# Helices against a phenylalanine-rich face: redesigning a 65-residue minibinder

The surface covered here is a greasy patch edged with charge, on a 4'-phosphopantetheinyl transferase superfamily protein from Actinomycetes. Enzymes of this family attach the phosphopantetheine arm to carrier proteins. The binder is a small helical protein. All the structures and binding outcomes below come from computation; nothing here was measured.

Target sequence: MAAEPRPGGGFVPEPAIAWHPVPWPHGPAQQSAAGRHAAAAALSSAGSAERTVPRDPHGRPCFPRGFPGSISHTAHLAVAVVVPGAEAVGADIESATVTARMAAFVLGERERRTLLPPAGEYSPRELFAAKEAAYKAMNGAGTTGEFLFWRIGLSRSGGTLTASYRGVRVPLWIHSEAGHAFAVAIRR

Starting binder sequence: MSEKSKKALKALDKMLDEFDEEAKKRGIDVEDLIEKFRKYLIEKGKFNLYNEEDFKKAFEEFLKS

Modelled complex:
Amino acid sequence: MAAEPRPGGGFVPEPAIAWHPVPWPHGPAQQSAAGRHAAAAALSSAGSAERTVPRDPHGRPCFPRGFPGSISHTAHLAVAVVVPGAEAVGADIESATVTARMAAFVLGERERRTLLPPAGEYSPRELFAAKEAAYKAMNGAGTTGEFLFWRIGLSRSGGTLTASYRGVRVPLWIHSEAGHAFAVAIRR
Amino acid sequence: MSEKSKKALKALDKMLDEFDEEAKKRGIDVEDLIEKFRKYLIEKGKFNLYNEEDFKKAFEEFLKS
Repeated sequence: MAAEPRPGGGFVPEPAIAWHPVPWPHGPAQQSAAGRHAAAAALSSAGSAERTVPRDPHGRPCFPRGFPGSISHTAHLAVAVVVPGAEAVGADIESATVTARMAAFVLGERERRTLLPPAGEYSPRELFAAKEAAYKAMNGAGTTGEFLFWRIGLSRSGGTLTASYRGVRVPLWIHSEAGHAFAVAIRR
Repeated sequence: MSEKSKKALKALDKMLDEFDEEAKKRGIDVEDLIEKFRKYLIEKGKFNLYNEEDFKKAFEEFLKS
């Protein structure tokens, strides 16, 4: 049977995600190069003819039009996410320890009570990464000033983690593996 | 990006002893003091908290409030 046209349906492309190891000696140059490699692969997977991500005058990566994305890295691993057709994408990968005292600083009381054990399922590292990813996805949505963890609120409803700031809400996806927490925020 | 947030967490780590001492003086849990400090910063619009000097200045201002 031939596929029928879908009336009124929206376009919902899957995220293109690519990883690249950061080679020895794991310094800033190697991290940046690994990030560029990951971005090129994610752009290729997403169908972009343009595979480079230049920086604007403020040092921010400029993804090709129609192919918004984000790059993040630790000393050992780089990742890039590209979501064709989205308004903005934020990604963050973290391997640093986030202690209970640091968690009290990064997360408000409600976030700690509802999202961390025993009531919730997330780790402090995961929620730190989530706020970083959310900030990136919200940058350019009318936000001003520098990042402030406490202005981005995290909440969970119906199995979905969501970040909110000044009326902007974005969904979040979180995955942890091998001592790394990975978060993606997509603003459609 | 995450470098700014890592600097903020490192600066906080160095300041945590000062939070502990002040919480002891006030007879409250350090987490309650951190919560009060967080609310103070949000109310005052203090957004540049990515180095130890800015944290220390903001904390000192908070203690005087």

On the target, M102, F105, F128, F149 and W150 supply most of the grease, while R101, R112, E109 and E132 bring charge. The binder's first helix lays L9 on M102 and F128, and L12 on F105; D20 forms a salt bridge with R101. Its second helix sets I34 on A104 and F105, and R38 and I42 on W150. The loop after it adds F47, L49 and Y50, and F55 of the third helix reaches F105.

Each candidate below starts from the best design so far, and its swaps are carried forward only if it is predicted to bind better.

## D13Y, D17Q and R38Q

In the starting binder, D13 touches the target's M102 and R38 lies against W150, while D17 has no steady contact. Together, D13Y, D17Q and R38Q, applied to this binder, yield a predicted looser binder of the target, so the starting design stays the best. The model can't place this candidate reliably, so there are no new contacts to read. One plausible factor is charge: R38Q removes a positive group beside an aromatic ring, an arrangement that is often favorable.

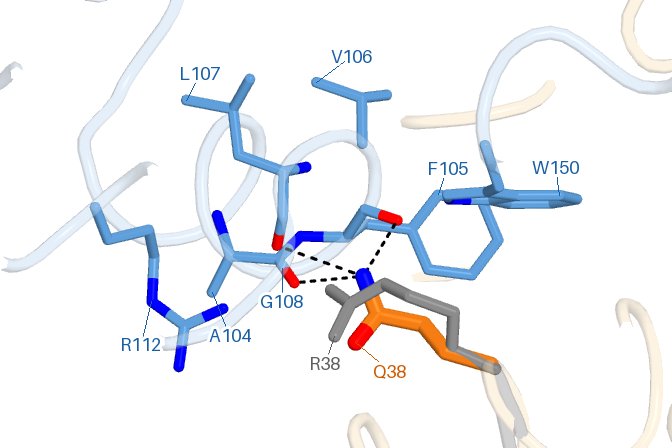
Close-up of R38Q, with the old side chain gray, the new one orange and target residues A104, F105, V106, L107, G108, R112 and W150 blue. These views use one predicted model apiece and draw its polar contacts as dashes; the text goes by what most predictions agree on, which may be fewer bonds.

## M1K and L9T

M1, at the binder's start, only grazes the target's E132. L9 is more deeply involved, resting on M102 and F128. Against the target, M1K with L9T makes for a worse binder by prediction, and the starting design remains the best. Again the complex isn't placed dependably. Threonine is smaller and more polar than leucine, which probably suits the greasy M102 and F128 less well, but the pair doesn't show which swap matters.

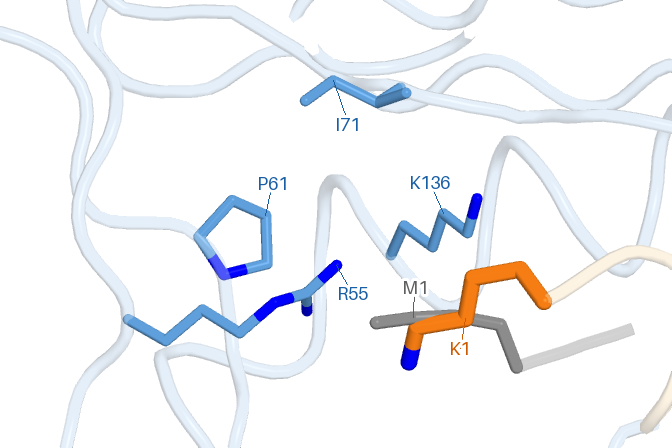
Close-up of M1K, with target residues R55, P61, I71 and K136.

## I42F and L49P

Both binder residues sit against the target's W150: I42 from the second helix, where its backbone also hydrogen-bonds to R151, and L49 from the following loop. After I42F and L49P, the binder is expected to hold on to the target more loosely than the best design so far does, so neither swap is kept. With no trustworthy placement, the contacts can't say why. Proline does restrict the backbone, which may disturb the loop.

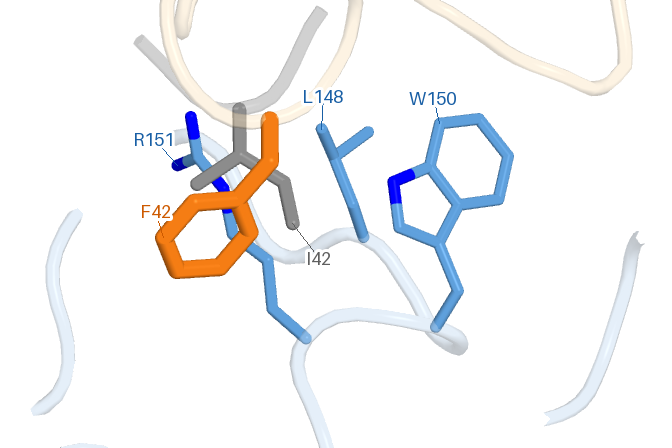
Close-up of I42F, with target residues L148, W150 and R151.

## S5N, D17E and I42F

S5 opens the first helix, touching the target's F128 and F149 and hydrogen-bonding to E132. D17 has no steady contact; I42 is again the residue on W150. The predicted outcome of S5N, D17E and I42F is a loss of binding to the target, and the starting design still leads. This model is also too uncertain to supply contacts. I42F has now appeared in two weaker candidates, though never alone, so its own effect remains open.

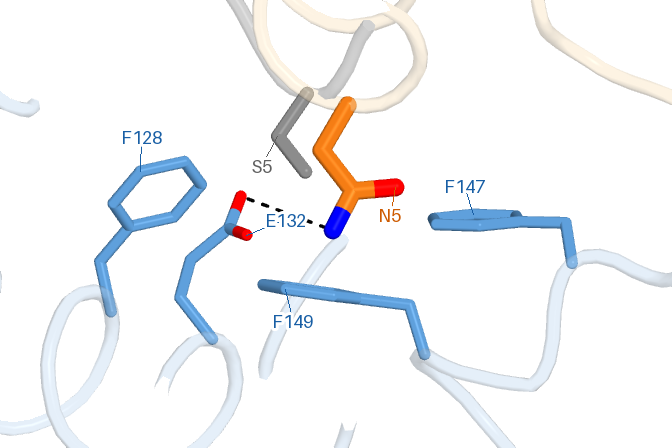
Close-up of S5N, with target residues F128, E132, F147 and F149.

## S5V and L12M

Here S5, with its hydrogen bond to the target's E132, changes along with L12, which lies on F105. S5V with L12M, applied to this binder, yields a predicted equivalent of the best design so far, so the starting design is retained. V5 touches F128, F147 and F149 but no longer hydrogen-bonds to E132; M12 stays on F105, and D13 loses M102. Perhaps the extra greasy contact at position 5 offsets the lost polar one.

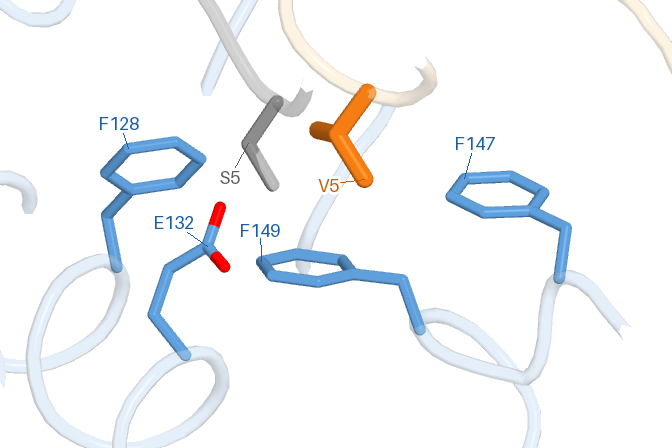
Close-up of S5V, with target residues F128, E132, F147 and F149.

## L12F, F47L and L49I

L12 touches the target's F105, F47 touches R151, and L49 touches W150. Against the target, L12F, F47L and L49I together make for a better binder, according to the prediction, and all three are carried forward. F12 now covers R101 as well as F105, and L47 reaches W150 as well as R151. I49 loses its steady contact, D13 loses M102, and L9 gains F105. The larger, aromatic F12 probably covers more of the patch, though the three swaps can't be separated.

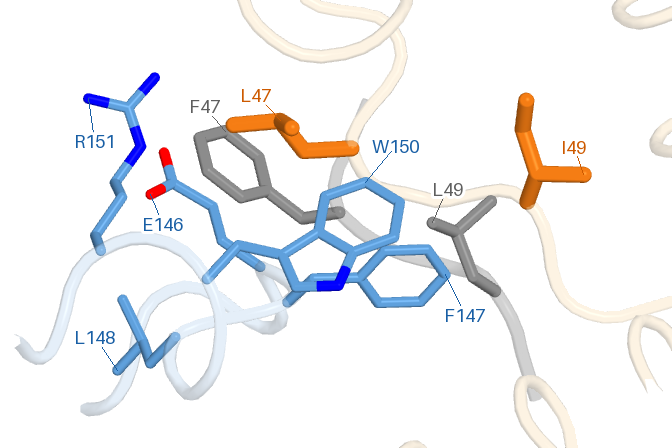
Close-up of F47L and L49I, with target residues E146, F147, L148, W150 and R151.

## I34T, I49L and Y50L

In the new best design, I34 covers the target's R101, A104 and F105, Y50 touches F147, and I49 has no steady contact. After I34T, I49L and Y50L, the binder is predicted to hold on to the target more loosely than the best design so far does, and the swaps are dropped. T34 keeps A104 and F105 but loses R101. L50 loses F147, L49 gains nothing, and contacts from L9 to F105 and L47 to R151 disappear. Threonine's polarity is a likely handicap on this greasy spot, but Y50L may contribute too.

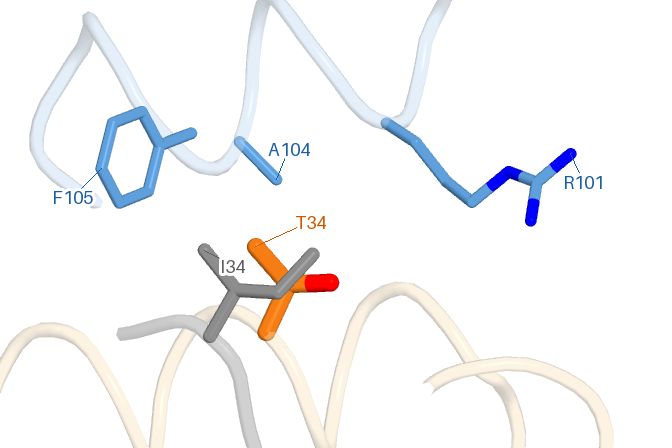
Close-up of I34T, with target residues R101, A104 and F105.

## S5T, D13E and K14A

S5 hydrogen-bonds to the target's E132 and touches F149. D13 only brushes M102, and K14 has no steady contact. The modelled outcome of S5T, D13E and K14A is a gain in binding to the target, so all three join the best design so far. T5 keeps the hydrogen bond to E132 and now rests on F128, while E13 settles on M102. Both new side chains are one carbon larger, which may help them reach. A14 makes no steady contact, so any benefit from it isn't visible at the interface.

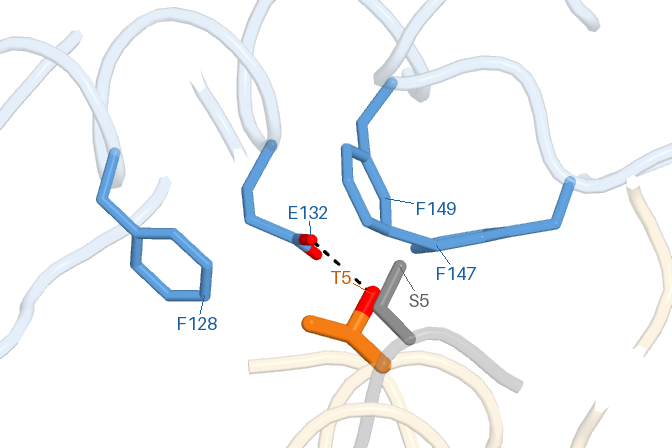
Close-up of S5T, with target residues F128, E132, F147 and F149.

## R38G, L41I and N48F

R38 spans the target's F105 and W150, despite sitting near the like-charged R112. L41 also touches W150, and N48's side chain hydrogen-bonds to the backbone of F147. R38G, L41I and N48F, applied to this binder, yield a far looser binder by prediction, and none is kept. G38 scarcely meets W150, I41 stays on it, and F48 finds no steady contact. L47 loses W150 and Y50 loses F147, although E35 gains a hydrogen bond to the backbone of E109. Glycine has no side chain with which to cover F105 and W150, a probable part of the loss.

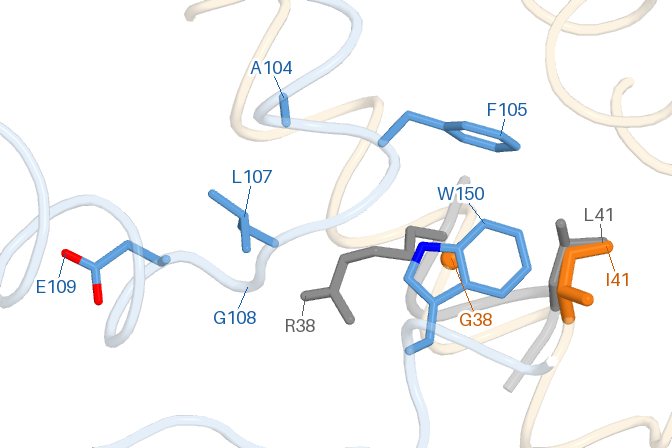
Close-up of R38G and L41I, with target residues A104, F105, L107, G108, E109 and W150.

## R38K and L47I

The same R38 is swapped here, along with L47, which touches the target's W150 and R151. Against the target, R38K with L47I makes for a much worse binder in the prediction, so R38 and L47 stay. Yet K38 still covers F105 and W150, and gains hydrogen bonds to the backbone of A104, F105 and L107. I47 shifts to L148 and pairs with F147 backbone to backbone, I49 picks up F147 and W150, and E31 loses A100. These contacts don't explain so large a drop.

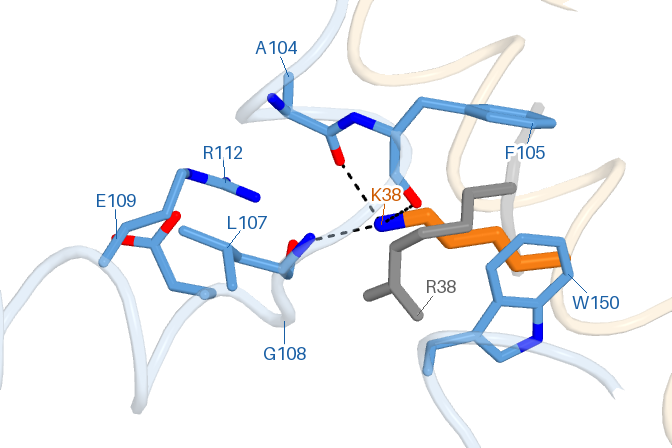
Close-up of R38K, with target residues A104, F105, L107, G108, E109, R112 and W150.

## T5N, L16E and I34V

T5 hydrogen-bonds to the target's E132 and touches F128; L16 lies on R101; I34 covers R101, A104 and F105. After T5N, L16E and I34V, the binder is expected to hold on to the target about as tightly as the best design so far does, which therefore stands. N5 keeps the bond to E132 but trades F128 for F149. E16 remains on R101, with a backbone hydrogen bond, and V34 keeps A104 and F105. M1 loses F128. Valine is nearly as greasy as isoleucine, which may be why position 34 accepts it.

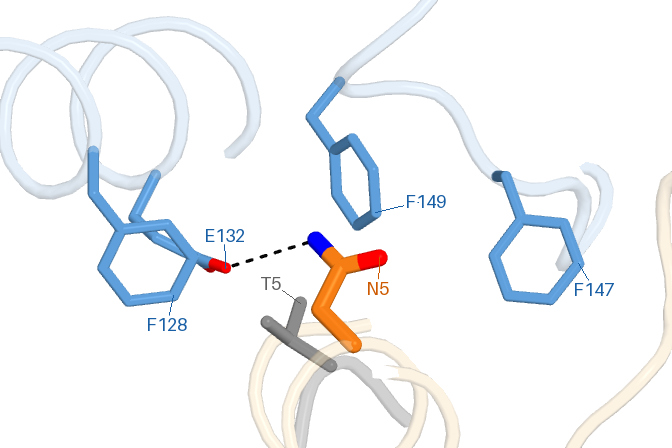
Close-up of T5N, with target residues F128, E132, F147 and F149.

## E13D, I34E and F55Y

E13 touches the target's M102, I34 covers R101, A104 and F105, and F55 sits on F105. The predicted outcome of E13D, I34E and F55Y is a large loss of binding to the target, and the best design so far is unchanged. D13 and Y55 keep their contacts. E34 forms a salt bridge with R101 but gives up A104 and F105, while L9, V30 and E31 each lose a contact; R38 gains a hydrogen bond to the backbone of F105. Placing a charge on a greasy surface is probably costly, even with R101 to pair with.

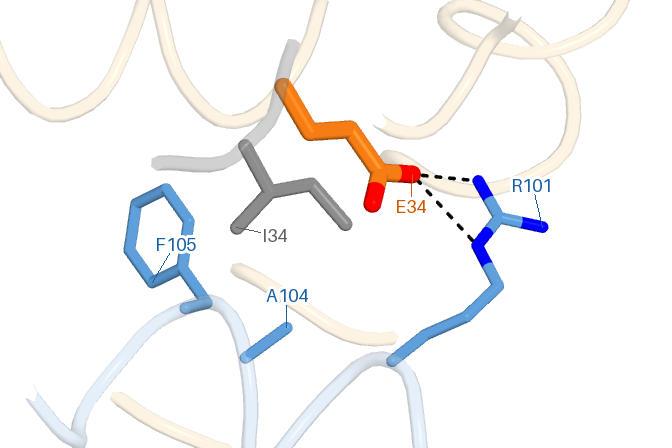
Close-up of I34E, with target residues R101, A104 and F105.

## E35Q and I42N

E35 touches the target's E109 and forms a salt bridge with R112, while I42 rests on W150. E35Q with I42N, applied to this binder, yields a predicted tighter binder of the target, and both are carried forward. Q35's side chain hydrogen-bonds to the backbone of A104, L107 and E109, and touches G108, E109 and R112. E31 takes up a salt bridge with R112, and M1 reaches E132. N42 only skims W150 and R151, and T5 loses F128. Neutral glutamine probably sits more easily beside the negative E109.

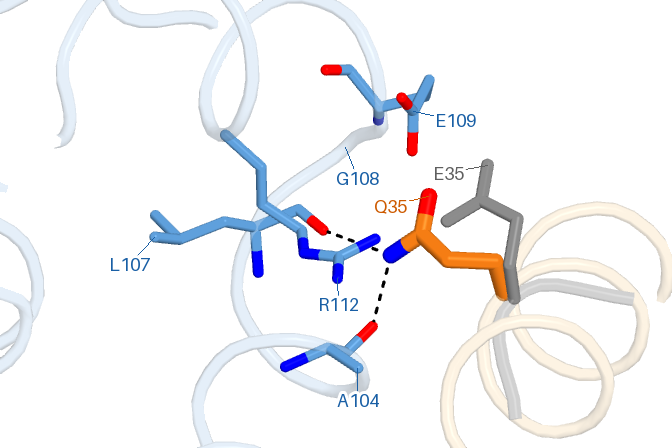
Close-up of E35Q, with target residues A104, L107, G108, E109 and R112.

## S2M, L9I and Q35Y

S2 touches the target's Y135, L9 covers M102, F105 and F128, and Q35 holds its hydrogen bonds to the backbone of A104, L107 and E109. Against the target, S2M, L9I and Q35Y make for a far worse binder, as modelled, and all three are set aside. No reliable placement emerges, so the contacts can't explain the fall. Tyrosine is bulkier than glutamine and may not fit in its place.

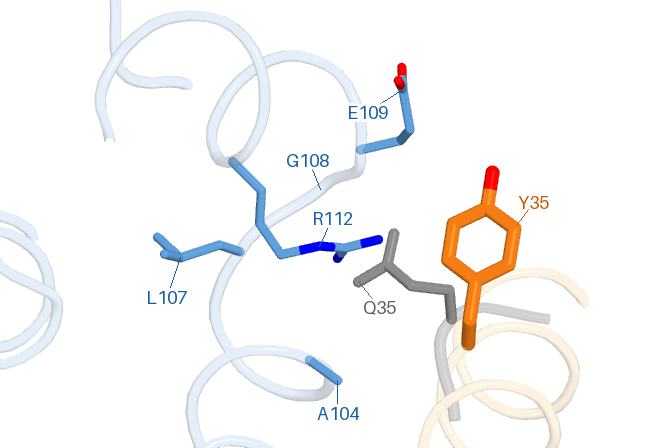
Close-up of Q35Y, with target residues A104, L107, G108, E109 and R112.

## L9M, E13L and L41Y

L9 covers the target's M102, F105 and F128, E13 lies on M102, and L41 just grazes F105 and R151. After L9M, E13L and L41Y, the binder is predicted to hold on to the target about as tightly as the best design so far does, so that design is kept. M9 retains M102 and F105 but loses F128, L13 stays on M102, and Y41 only skims W150. F12 loses M102, and E31 its salt bridge with R112. Methionine, flexible and greasy, is a plausible stand-in for leucine here.

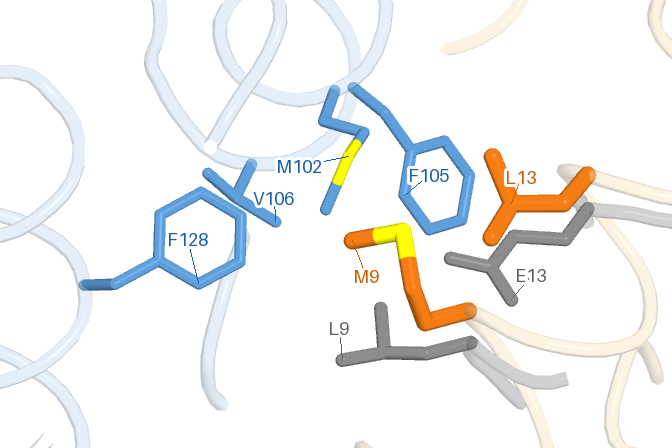
Close-up of L9M and E13L, with target residues M102, F105, V106 and F128.

## E31D, R38H and N42A

E31 touches the target's A100 and A104 and pairs with R112. R38 hydrogen-bonds to the backbone of F105, V106 and W150 and covers F105, L107 and W150. N42 barely meets W150 and R151. The predicted outcome of E31D, R38H and N42A is a large loss of binding to the target, and none is adopted. The model gives no dependable contacts. Histidine is shorter than arginine and may not span the same surface.

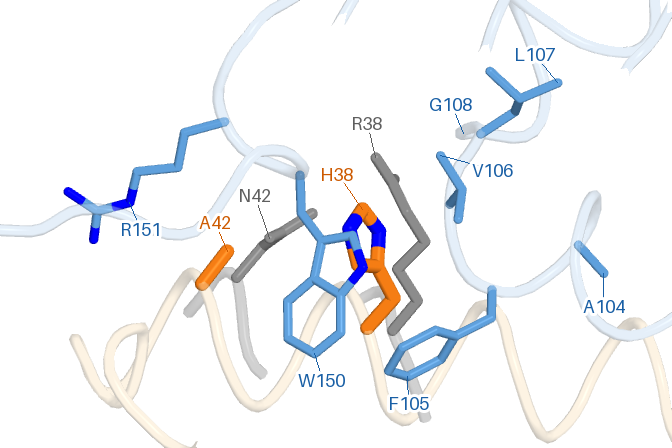
Close-up of R38H and N42A, with target residues A104, F105, V106, L107, G108, W150 and R151.

## The overall best design

The best design overall is the starting binder with S5T, L12F, D13E, K14A, E35Q, I42N, F47L and L49I. It is predicted to bind far more tightly than the start.

Final binder sequence: MSEKTKKALKAFEAMLDEFDEEAKKRGIDVEDLIQKFRKYLNEKGKLNIYNEEDFKKAFEEFLKS

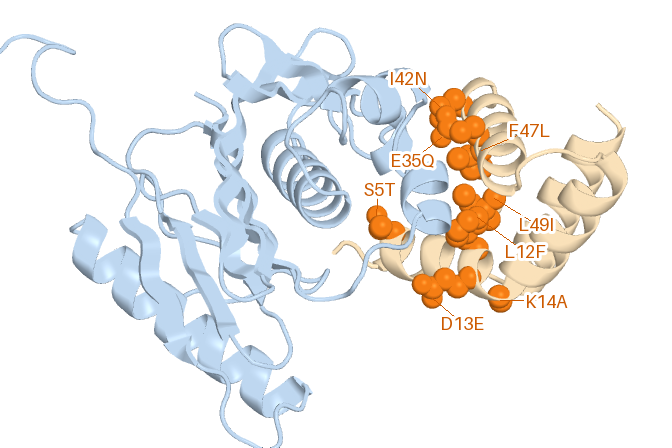
The whole final complex, with the target pale blue, the binder pale orange and the side chains that differ from the start as orange spheres.

## What this target wants from a binder

The predictions favor a greasy core facing the target's M102, F105 and F128. Position 9 suits leucine, and methionine holds level; candidates with threonine or isoleucine there fare worse. Position 12 favors phenylalanine, and position 34 isoleucine or valine. Candidates with threonine or glutamate at 34 weaken, so polar or charged groups are best avoided there.

Around that core, polarity should match the neighbors. Position 35 favors glutamine, which can bond to the target's backbone beside E109, and tyrosine looks risky. At 38, keep arginine: every candidate carrying glutamine, glycine, lysine or histidine there is predicted to be weaker, though always alongside other swaps. E31 and D20 offer negative charge to the target's R112 and R101.

Other positions are more forgiving. Position 5 takes threonine in the best design, with serine, valine and asparagine also tolerated in some combinations, and position 13 accepts glutamate or leucine against M102. At 42, asparagine belongs to the best design, while candidates with phenylalanine or alanine do worse. Because no swap was tried alone, each of these preferences is a lead to test, not a settled rule.